# Reshaping an antibody against an Asp23/Gls24 family protein

Our target, a Coprothermobacter envelope stress response protein of the Asp23/Gls24 family, possibly just one domain: MKIRIKAKAIAQYLSKVIKSCYGITSVPKSSLKDYASGLVGLYAYDEGVLVRIKDNVVYATVHVVVDPLSPIAAIVKNLRESLDYAFKKLLIKDYEVDVKIHVAKERA

Our starting antibody Fv: VH: QVQLQQSGPGLVKPSGTLSLTCAVSGASVNSVYFWSWVRQSPGRGLEWIGGIFLLEVINYSPSLKSRVTMSVDQPKNQFSLHLTSVTAADTAVYYCARDNFGIDYWGQGTLVTVSS VL: DIQLTQSPSSLSVSVGDRVTITCRASQAIGTELAWYQQKPGKAPKLLLYAASTLESGVPSRFSGSGSGTDFTLTISSLQPEDFATYYCQHDGDYNFFGGGTKVEIK

In silico complex, binder last:
Amino acid sequence: MKIRIKAKAIAQYLSKVIKSCYGITSVPKSSLKDYASGLVGLYAYDEGVLVRIKDNVVYATVHVVVDPLSPIAAIVKNLRESLDYAFKKLLIKDYEVDVKIHVAKERA
Amino acid sequence: QVQLQQSGPGLVKPSGTLSLTCAVSGASVNSVYFWSWVRQSPGRGLEWIGGIFLLEVINYSPSLKSRVTMSVDQPKNQFSLHLTSVTAADTAVYYCARDNFGIDYWGQGTLVTVSS
Amino acid sequence: DIQLTQSPSSLSVSVGDRVTITCRASQAIGTELAWYQQKPGKAPKLLLYAASTLESGVPSRFSGSGSGTDFTLTISSLQPEDFATYYCQHDGDYNFFGGGTKVEIK
Repeated sequence: MKIRIKAKAIAQYLSKVIKSCYGITSVPKSSLKDYASGLVGLYAYDEGVLVRIKDNVVYATVHVVVDPLSPIAAIVKNLRESLDYAFKKLLIKDYEVDVKIHVAKERA
Repeated sequence: QVQLQQSGPGLVKPSGTLSLTCAVSGASVNSVYFWSWVRQSPGRGLEWIGGIFLLEVINYSPSLKSRVTMSVDQPKNQFSLHLTSVTAADTAVYYCARDNFGIDYWGQGTLVTVSS
Repeated sequence: DIQLTQSPSSLSVSVGDRVTITCRASQAIGTELAWYQQKPGKAPKLLLYAASTLESGVPSRFSGSGSGTDFTLTISSLQPEDFATYYCQHDGDYNFFGGGTKVEIK
């Protein structure tokens, strides 16, 4: 089935999803713009999410910030499960997700 | 068949609140579309007001953001527009819409006149 | 903000004429552009989306082209039912419409 959802809508929805995941302290607000400048195909950005659509496949790069003292492996597993469910809600069967984990600075 | 049926008053006093509701049949407001509002006036043409995607993402026009609120009543399969502090410049025909790659279904339109 | 400039603002044409309407975006928008037809007293009707994709049920005499900043809508042979106002729309972050092009009888 051909994807009939705008890349920007996907990016906005996934951004809401990742911000609501347990253990995610924040998302980077401006870090992804430079990644889009060299890509081909349809793509869009929203806070912590870069989406492109190529050959009817959605490619999502997701950036999240976690606390260094948190159970990071469990947080990442839950995040990936939440993203899989989000793609199901979007009726998107063919997708790939690249999760980039950033660790929050400890206070001095 | 998807249909969008609008309701709401066509006359609003200055400084009042414009309120419109769009009833959707043949599709769910919890589907992968923006459920949007657009207005049209003789002086400024078509103007997008805002939209709601999957009950979660809400986008408002920057020029109206301080005065506009949109909401969804999922049990009734309806979505609504509220525009506060209206003036004569808000007199327009208001349309609800289903948006994806362009607006494929429009409501019937409601002329809202702001007059004392 | 993205501004869309349509030209011309009006056309006087005859049945059978080839009609070309342009829409220029203030910055590159890829192919995120739709075209609408509106007749008096009615809601707009979607003609094309993604710059060149014809909406279901729209006659093949309508076509669209362009990417980036310059887009065109073409009616290959104008029919009596095609006298209307035509609008372009960018449907990105903040949706914007062009000012419209009125196509009327010469």

The site ran from a loop bearing Arg4, Ile5 and Lys6 along a helix with Lys8, Ala9, Gln12 and Tyr13, and across to Leu90. It offered positive charges beside a hydrophobic patch. H: and L: mark the antibody's heavy and light chains, each numbered sequentially, and unprefixed residues are the target's.

Every structure and binding outcome here was computed, and nothing was measured. Each mutant was built on the best design so far, the incumbent, and compared with it.

## H:Phe53Tyr, H:Asn100Trp and L:Asp91Ser

This mutant was predicted to lose much of its affinity, and could not be placed reliably. H:Phe53 had rested against Ala9, Tyr13 and Leu90, H:Asn100 had hydrogen-bonded to Arg4 and Lys6, and L:Asp91 had paired with Lys6. A hydroxyl in a greasy patch, added bulk or the missing charge could each have hurt.

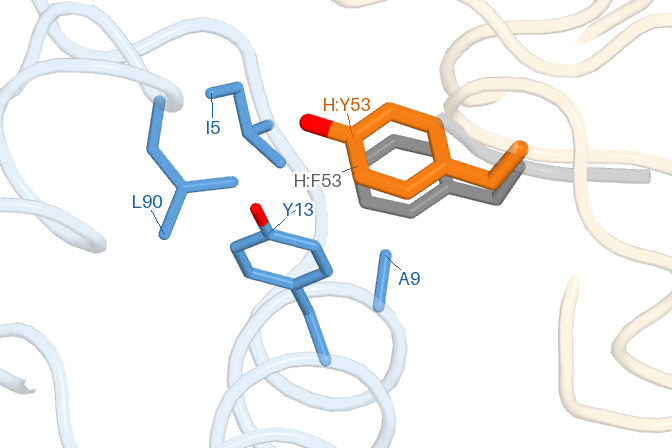
H:Phe53Tyr is overlaid on the earlier pose near Ile5, Ala9, Tyr13 and Leu90, with the old side chain gray, the new orange and the target blue. Each close-up shows one of several predicted models, with close polar atoms joined by dashes; the text follows the consensus of the predictions, so the two can differ.

## H:Phe34Leu and H:Glu56Phe

According to the model, these mutations sharply decreased binding. H:Phe34 had covered Ala9, and H:Glu56 had touched Tyr13. Perhaps leucine was too small, or the acid had suited this basic surface, but no trustworthy pose emerged to tell us.

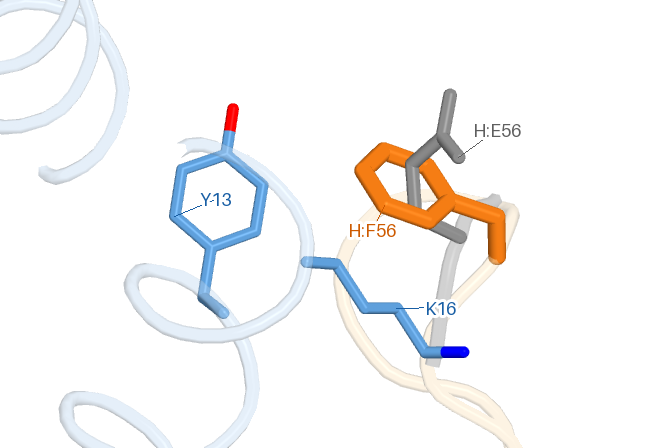
H:Glu56Phe appears with Tyr13 and Lys16.

## H:Asn59Ser, L:Asp91Pro and L:Asp93Glu

With these mutations, the modelled binder held the target less firmly. H:Ser59 lost the hydrogen bond to Gln12, and L:Pro91, lacking both a charge and a backbone NH, only grazed Lys6. L:Glu93 still met Lys8. New contacts with Lys16 apparently could not offset the losses.

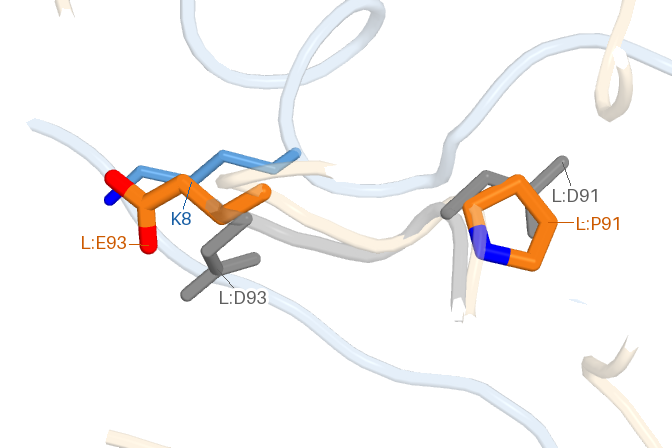
L:Asp91Pro and L:Asp93Glu appear near Lys8, with the old binder overlaid on the new pose.

## H:Val32Leu, H:Asn59Ser and L:Tyr49Ile

This mutant was expected to bind about as well as the incumbent, which stayed. The longer H:Leu32 reached Leu91 as well as Ile5 and Leu90. Meanwhile the Gln12 hydrogen bond went, and Arg4 lost both L:Tyr49 and its salt bridge to L:Glu55. Gains and losses may have cancelled.

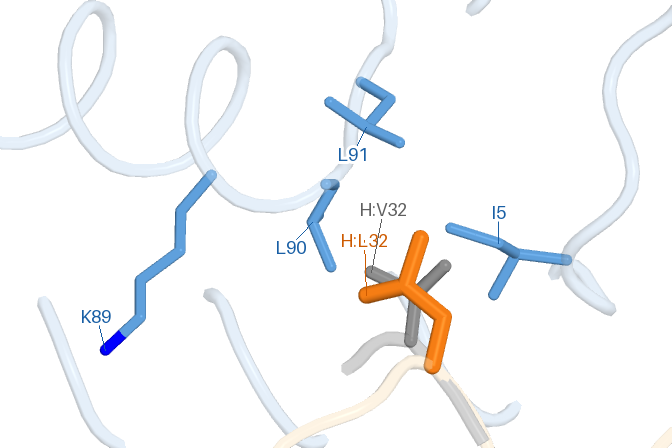
H:Val32Leu appears with Ile5, Lys89, Leu90 and Leu91.

## L:Asp91Glu and L:Asp93Thr

Here predicted affinity stayed roughly put, and we kept the incumbent. L:Glu91 retained the charge but hardly reached Lys6, L:Thr93 only brushed Lys8 and Gln12, and L:Glu55 released Arg4. The contacts did not explain this tolerance, though it suggested neither salt bridge was indispensable.

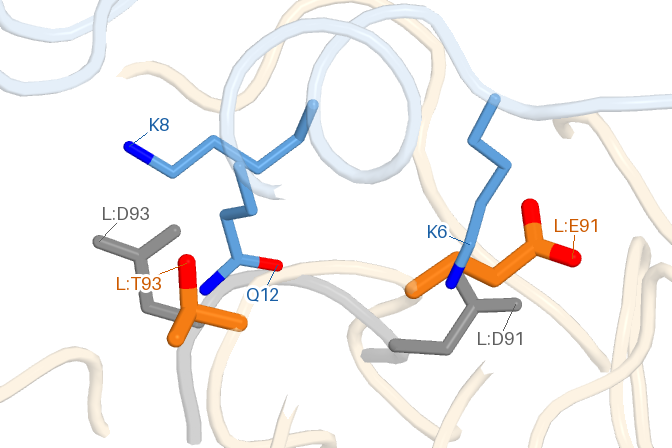
L:Asp91Glu and L:Asp93Thr appear with Lys6, Lys8 and Gln12.

## H:Phe34Ser and H:Leu54Ile

This pair was predicted to lose affinity. H:Ile54 added Lys89 and Leu90 to its Tyr13 contact, but little H:Ser34 no longer reached Ala9, and H:Phe53 slipped off Tyr13. Alanine's methyl group barely protrudes, so covering it probably takes a large partner.

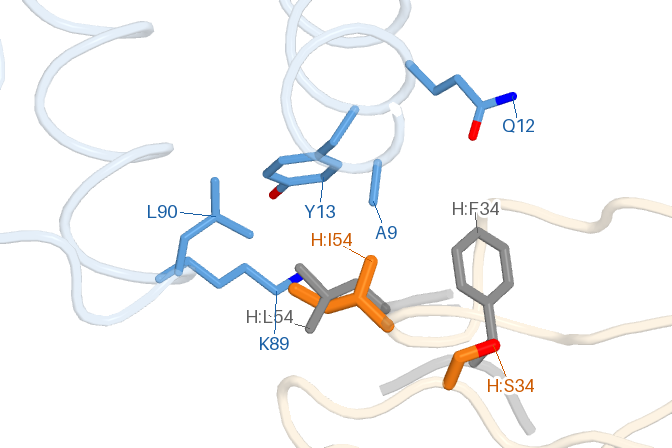
H:Phe34Ser and H:Leu54Ile appear with Ala9, Tyr13, Lys89 and Leu90.

## H:Leu54Asn, H:Glu56Ile and L:Tyr49Asp

In the model, these mutations decreased binding. Both heavy-chain positions still touched Tyr13, although polar asparagine may have suited the ring less than leucine had. L:Asp49 formed a salt bridge with Arg4 while L:Glu55 lost its own, so the arginine merely changed partners.

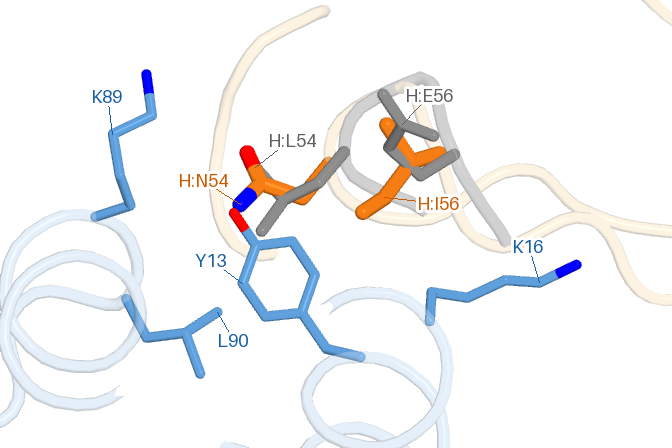
H:Leu54Asn and H:Glu56Ile appear with Tyr13, Lys16, Lys89 and Leu90.

## H:Val32Pro, H:Leu54Pro and H:Asn100Tyr

With this trio, the modelled binder held the target more firmly and became the incumbent. H:Pro32 added Leu91 to Ile5 and Leu90. H:Pro54 stayed on Tyr13, while H:Leu55 gained Tyr13 and Lys16, and H:Val57 gained Lys16. H:Tyr100 gave up the Lys6 hydrogen bond but lay against Arg4, bonding to it through the backbone. Stiffer loops and an aromatic partner for arginine were plausible contributors, though we could not separate them.

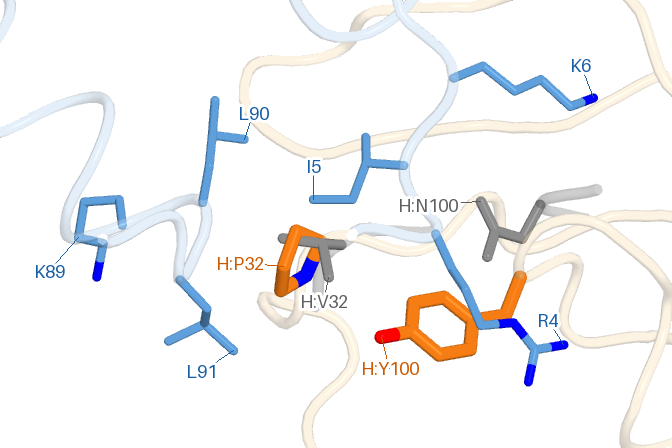
H:Val32Pro and H:Asn100Tyr appear with Arg4, Ile5, Lys6, Leu90 and Leu91.

## H:Phe101Gly, L:Asp93Pro and L:Asn95Gln

This mutant was expected to bind more tightly, and took over as incumbent. H:Gly101 surrendered most of the phenylalanine's contact with Arg4, L:Pro93 stayed against Lys8, and L:Gln95 lost a faint touch on Lys6. The contacts did not explain the gain; glycine may have let the loop settle around H:Tyr100.

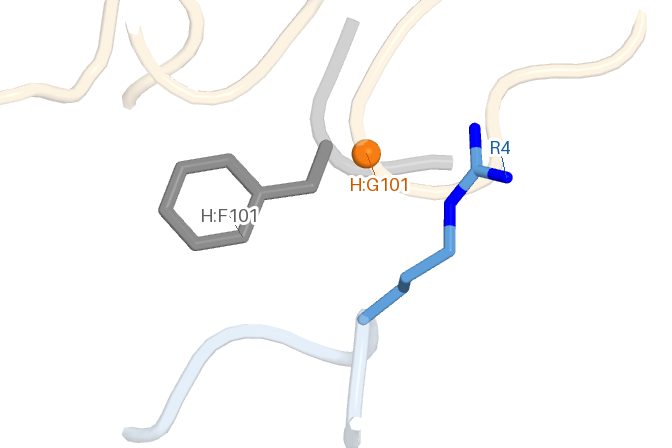
H:Phe101Gly appears with Arg4.

## H:Tyr100Arg, H:Gly101Phe and L:Tyr94Val

Predicted affinity fell steeply, and the antibody docked differently. H:Arg100 left Arg4 and Ile5 for Tyr13, Lys89 and the like-charged Lys16, while H:Phe101 landed on Val17. L:94 made no lasting contact either way. A cation was probably a poor match for Arg4.

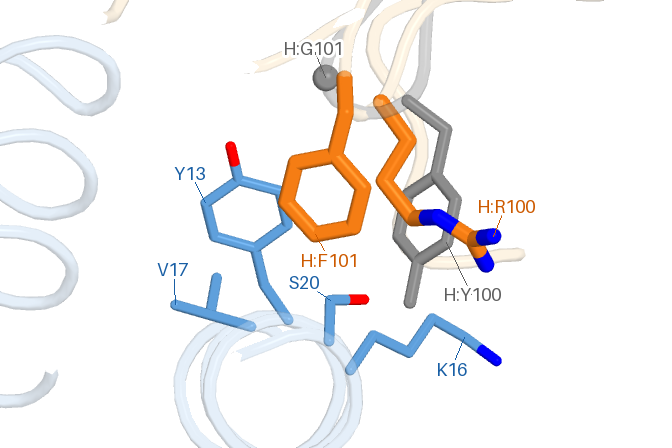
H:Tyr100Arg and H:Gly101Phe appear with Tyr13, Lys16, Val17 and Ser20, the old binder overlaid on the new pose.

## H:Tyr100Phe and H:Gly101Lys

This mutant was predicted to lose a great deal of affinity. Again the pose changed: H:Phe100 moved from Arg4 to Tyr13, Lys16 and Val17, and H:Lys101 hydrogen-bonded to Ser20. The missing hydroxyl might have mattered, as might a lysine where glycine had adjoined Arg4.

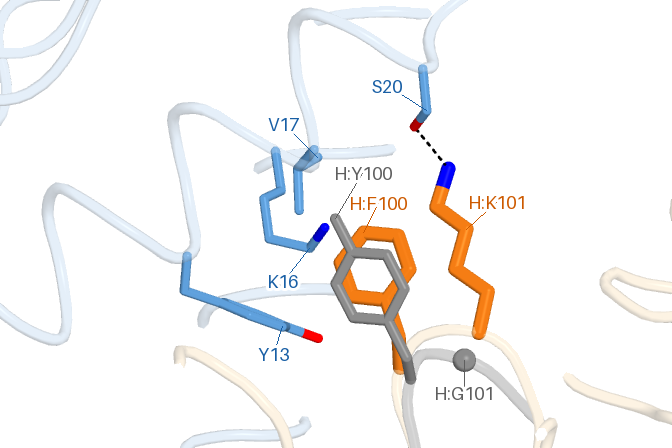
H:Tyr100Phe and H:Gly101Lys appear with Tyr13, Lys16, Val17 and Ser20, the old binder overlaid on the new pose.

## H:Tyr100Met, H:Gly101Asp and L:Tyr49Trp

The model had these mutations greatly decreasing binding. All three residues touched Arg4, and L:Trp49 also reached Lys2. But H:Met100 lost Ile5, and the backbone hydrogen bond to Arg4 passed to H:Asp101. Surrounding the arginine apparently did not replace the fit of tyrosine and glycine.

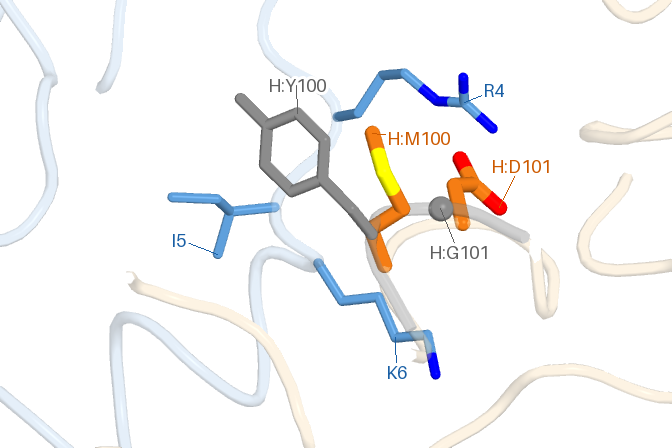
H:Tyr100Met and H:Gly101Asp appear with Arg4, Ile5 and Lys6.

## H:Val57Glu, H:Asn59His and H:Tyr100Gln

With these mutations, the binder was predicted to hold far less firmly, and its placement was uncertain. H:Val57 had lain against Gln12 and Lys16, H:Asn59 had hydrogen-bonded to Gln12, and H:Tyr100 had covered Arg4 and Ile5. Disturbing helix and loop contacts together may have been too much.

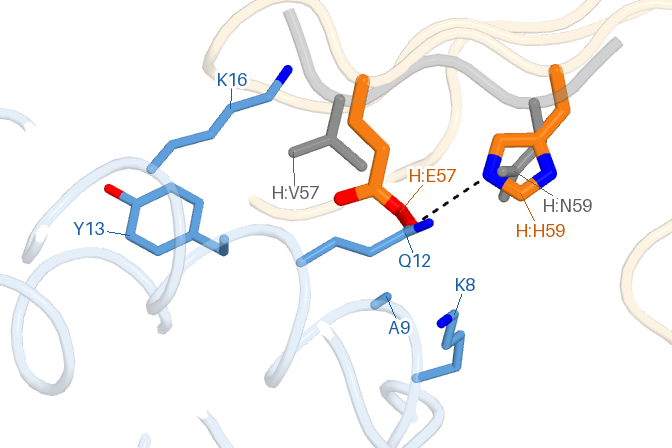
H:Val57Glu and H:Asn59His appear with Lys8, Gln12, Tyr13 and Lys16.

## H:Phe34Trp and L:Gly92Asp

This mutant was expected to bind more tightly, and became the incumbent. H:Trp34 set a broader ring over Ala9, consistent with the poorer predictions for mutants carrying leucine or serine there. L:Asp92 only skimmed Lys8, but L:Glu32 gained a salt bridge with Lys6. Shape, charge or both could have helped.

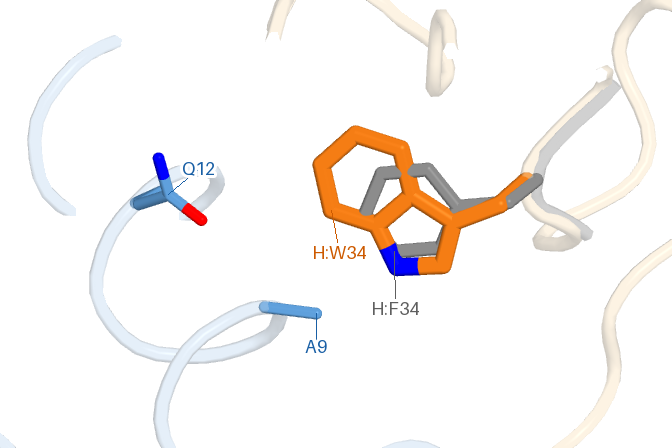
H:Phe34Trp appears with Ala9 and Gln12.

## H:Pro32Tyr, H:Leu55Phe and L:Glu55Leu

Predicted affinity dropped sharply, with no dependable pose. H:Pro32 had nestled among Ile5, Leu90 and Leu91, and H:Leu55 against Tyr13 and Lys16, where aromatic rings may have been too bulky. L:Leu55 also removed an acidic partner of Arg4.

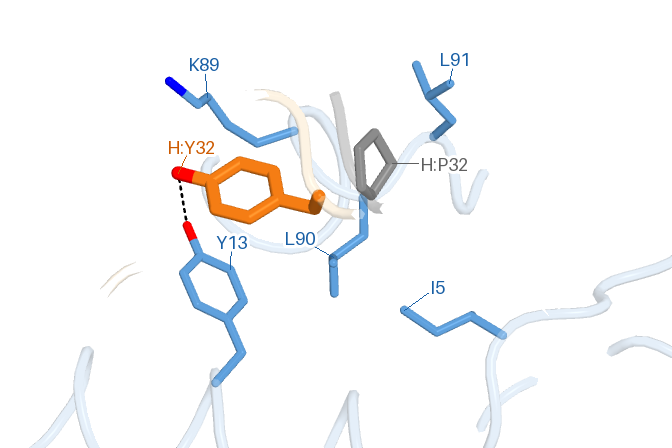
H:Pro32Tyr appears with Ile5, Tyr13, Leu90 and Leu91.

## H:Phe53Val, H:Val57Pro and L:Asp91Asn

This mutant was predicted to lose much affinity, and its pose too was unresolved. H:Phe53 had spanned Ile5, Ala9, Tyr13 and Leu90, probably beyond a valine's reach. Proline may have distorted the backbone facing Gln12 and Lys16, and neutral L:Asn91 could not form a salt bridge with Lys6.

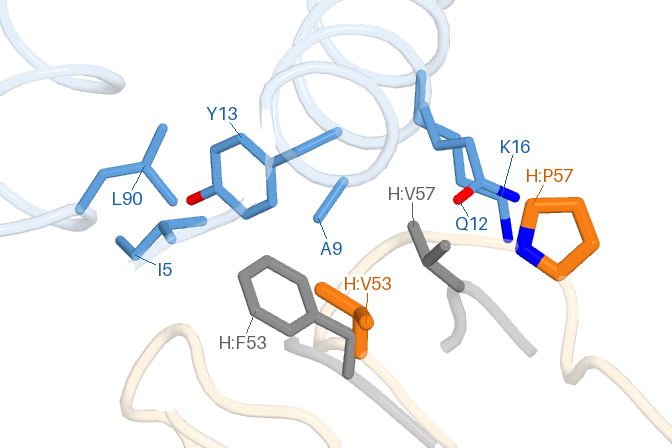
H:Phe53Val and H:Val57Pro are overlaid on the earlier pose near Ala9, Gln12, Tyr13, Lys16 and Leu90.

## H:Pro54Glu, H:Tyr100Ile and H:Gly101Ala

According to the model, these mutations greatly decreased binding. H:Ile100 and H:Ala101 kept their predecessors' partners, and H:Glu54 even gained a salt bridge with Lys89. However, H:Leu55 came away from Tyr13 and Lys16, suggesting that the proline had held that loop in place.

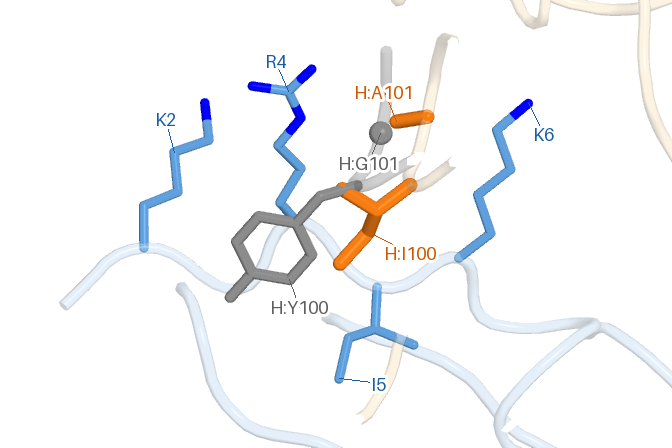
H:Tyr100Ile and H:Gly101Ala appear with Arg4, Ile5 and Lys6.

## What the target wanted

The best design was predicted to bind far better than the start, with a confidently modelled interface. It carried H:Val32Pro, H:Phe34Trp, H:Leu54Pro, H:Asn100Tyr, H:Phe101Gly, L:Gly92Asp, L:Asp93Pro and L:Asn95Gln.

Its sequence: VH: QVQLQQSGPGLVKPSGTLSLTCAVSGASVNSPYWWSWVRQSPGRGLEWIGGIFPLEVINYSPSLKSRVTMSVDQPKNQFSLHLTSVTAADTAVYYCARDYGGIDYWGQGTLVTVSS VL: DIQLTQSPSSLSVSVGDRVTITCRASQAIGTELAWYQQKPGKAPKLLLYAASTLESGVPSRFSGSGSGTDFTLTISSLQPEDFATYYCQHDDPYQFFGGGTKVEIK

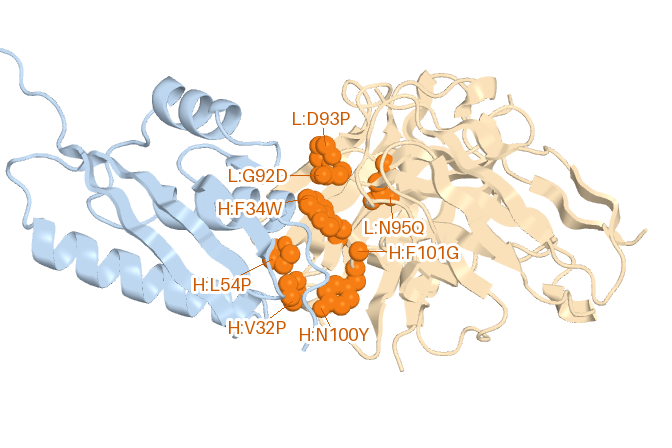
The final complex shows the target in pale blue, the binder in pale orange and the mutated side chains as orange spheres.

Mutations always came in groups, so single-position lessons remained inferences. The predictions favored a hydrophobic core: H:Phe53 spanning Ile5, Ala9, Tyr13 and Leu90, a large aromatic at H:34 over Ala9, and compact H:Pro32 by Leu90 and Leu91. Along the helix, they favored H:Pro54, H:Leu55 and H:Val57 against Tyr13 and Lys16, with H:Asn59 bonding to Gln12.

At the basic loop, they favored H:Tyr100 against Arg4 and Ile5, followed by H:Gly101. L:Tyr49 and L:Glu55 also met Arg4, and the acids L:Glu32 and L:Asp91 met Lys6, though some of these light-chain contacts appeared dispensable.

They argued against shrinking H:34 or H:53, putting positive charges near Arg4, or trading a well-fitted loop for an extra salt bridge. Above all, they favored keeping H:Tyr100: every mutant that replaced it, always alongside other changes, was predicted to bind far more weakly.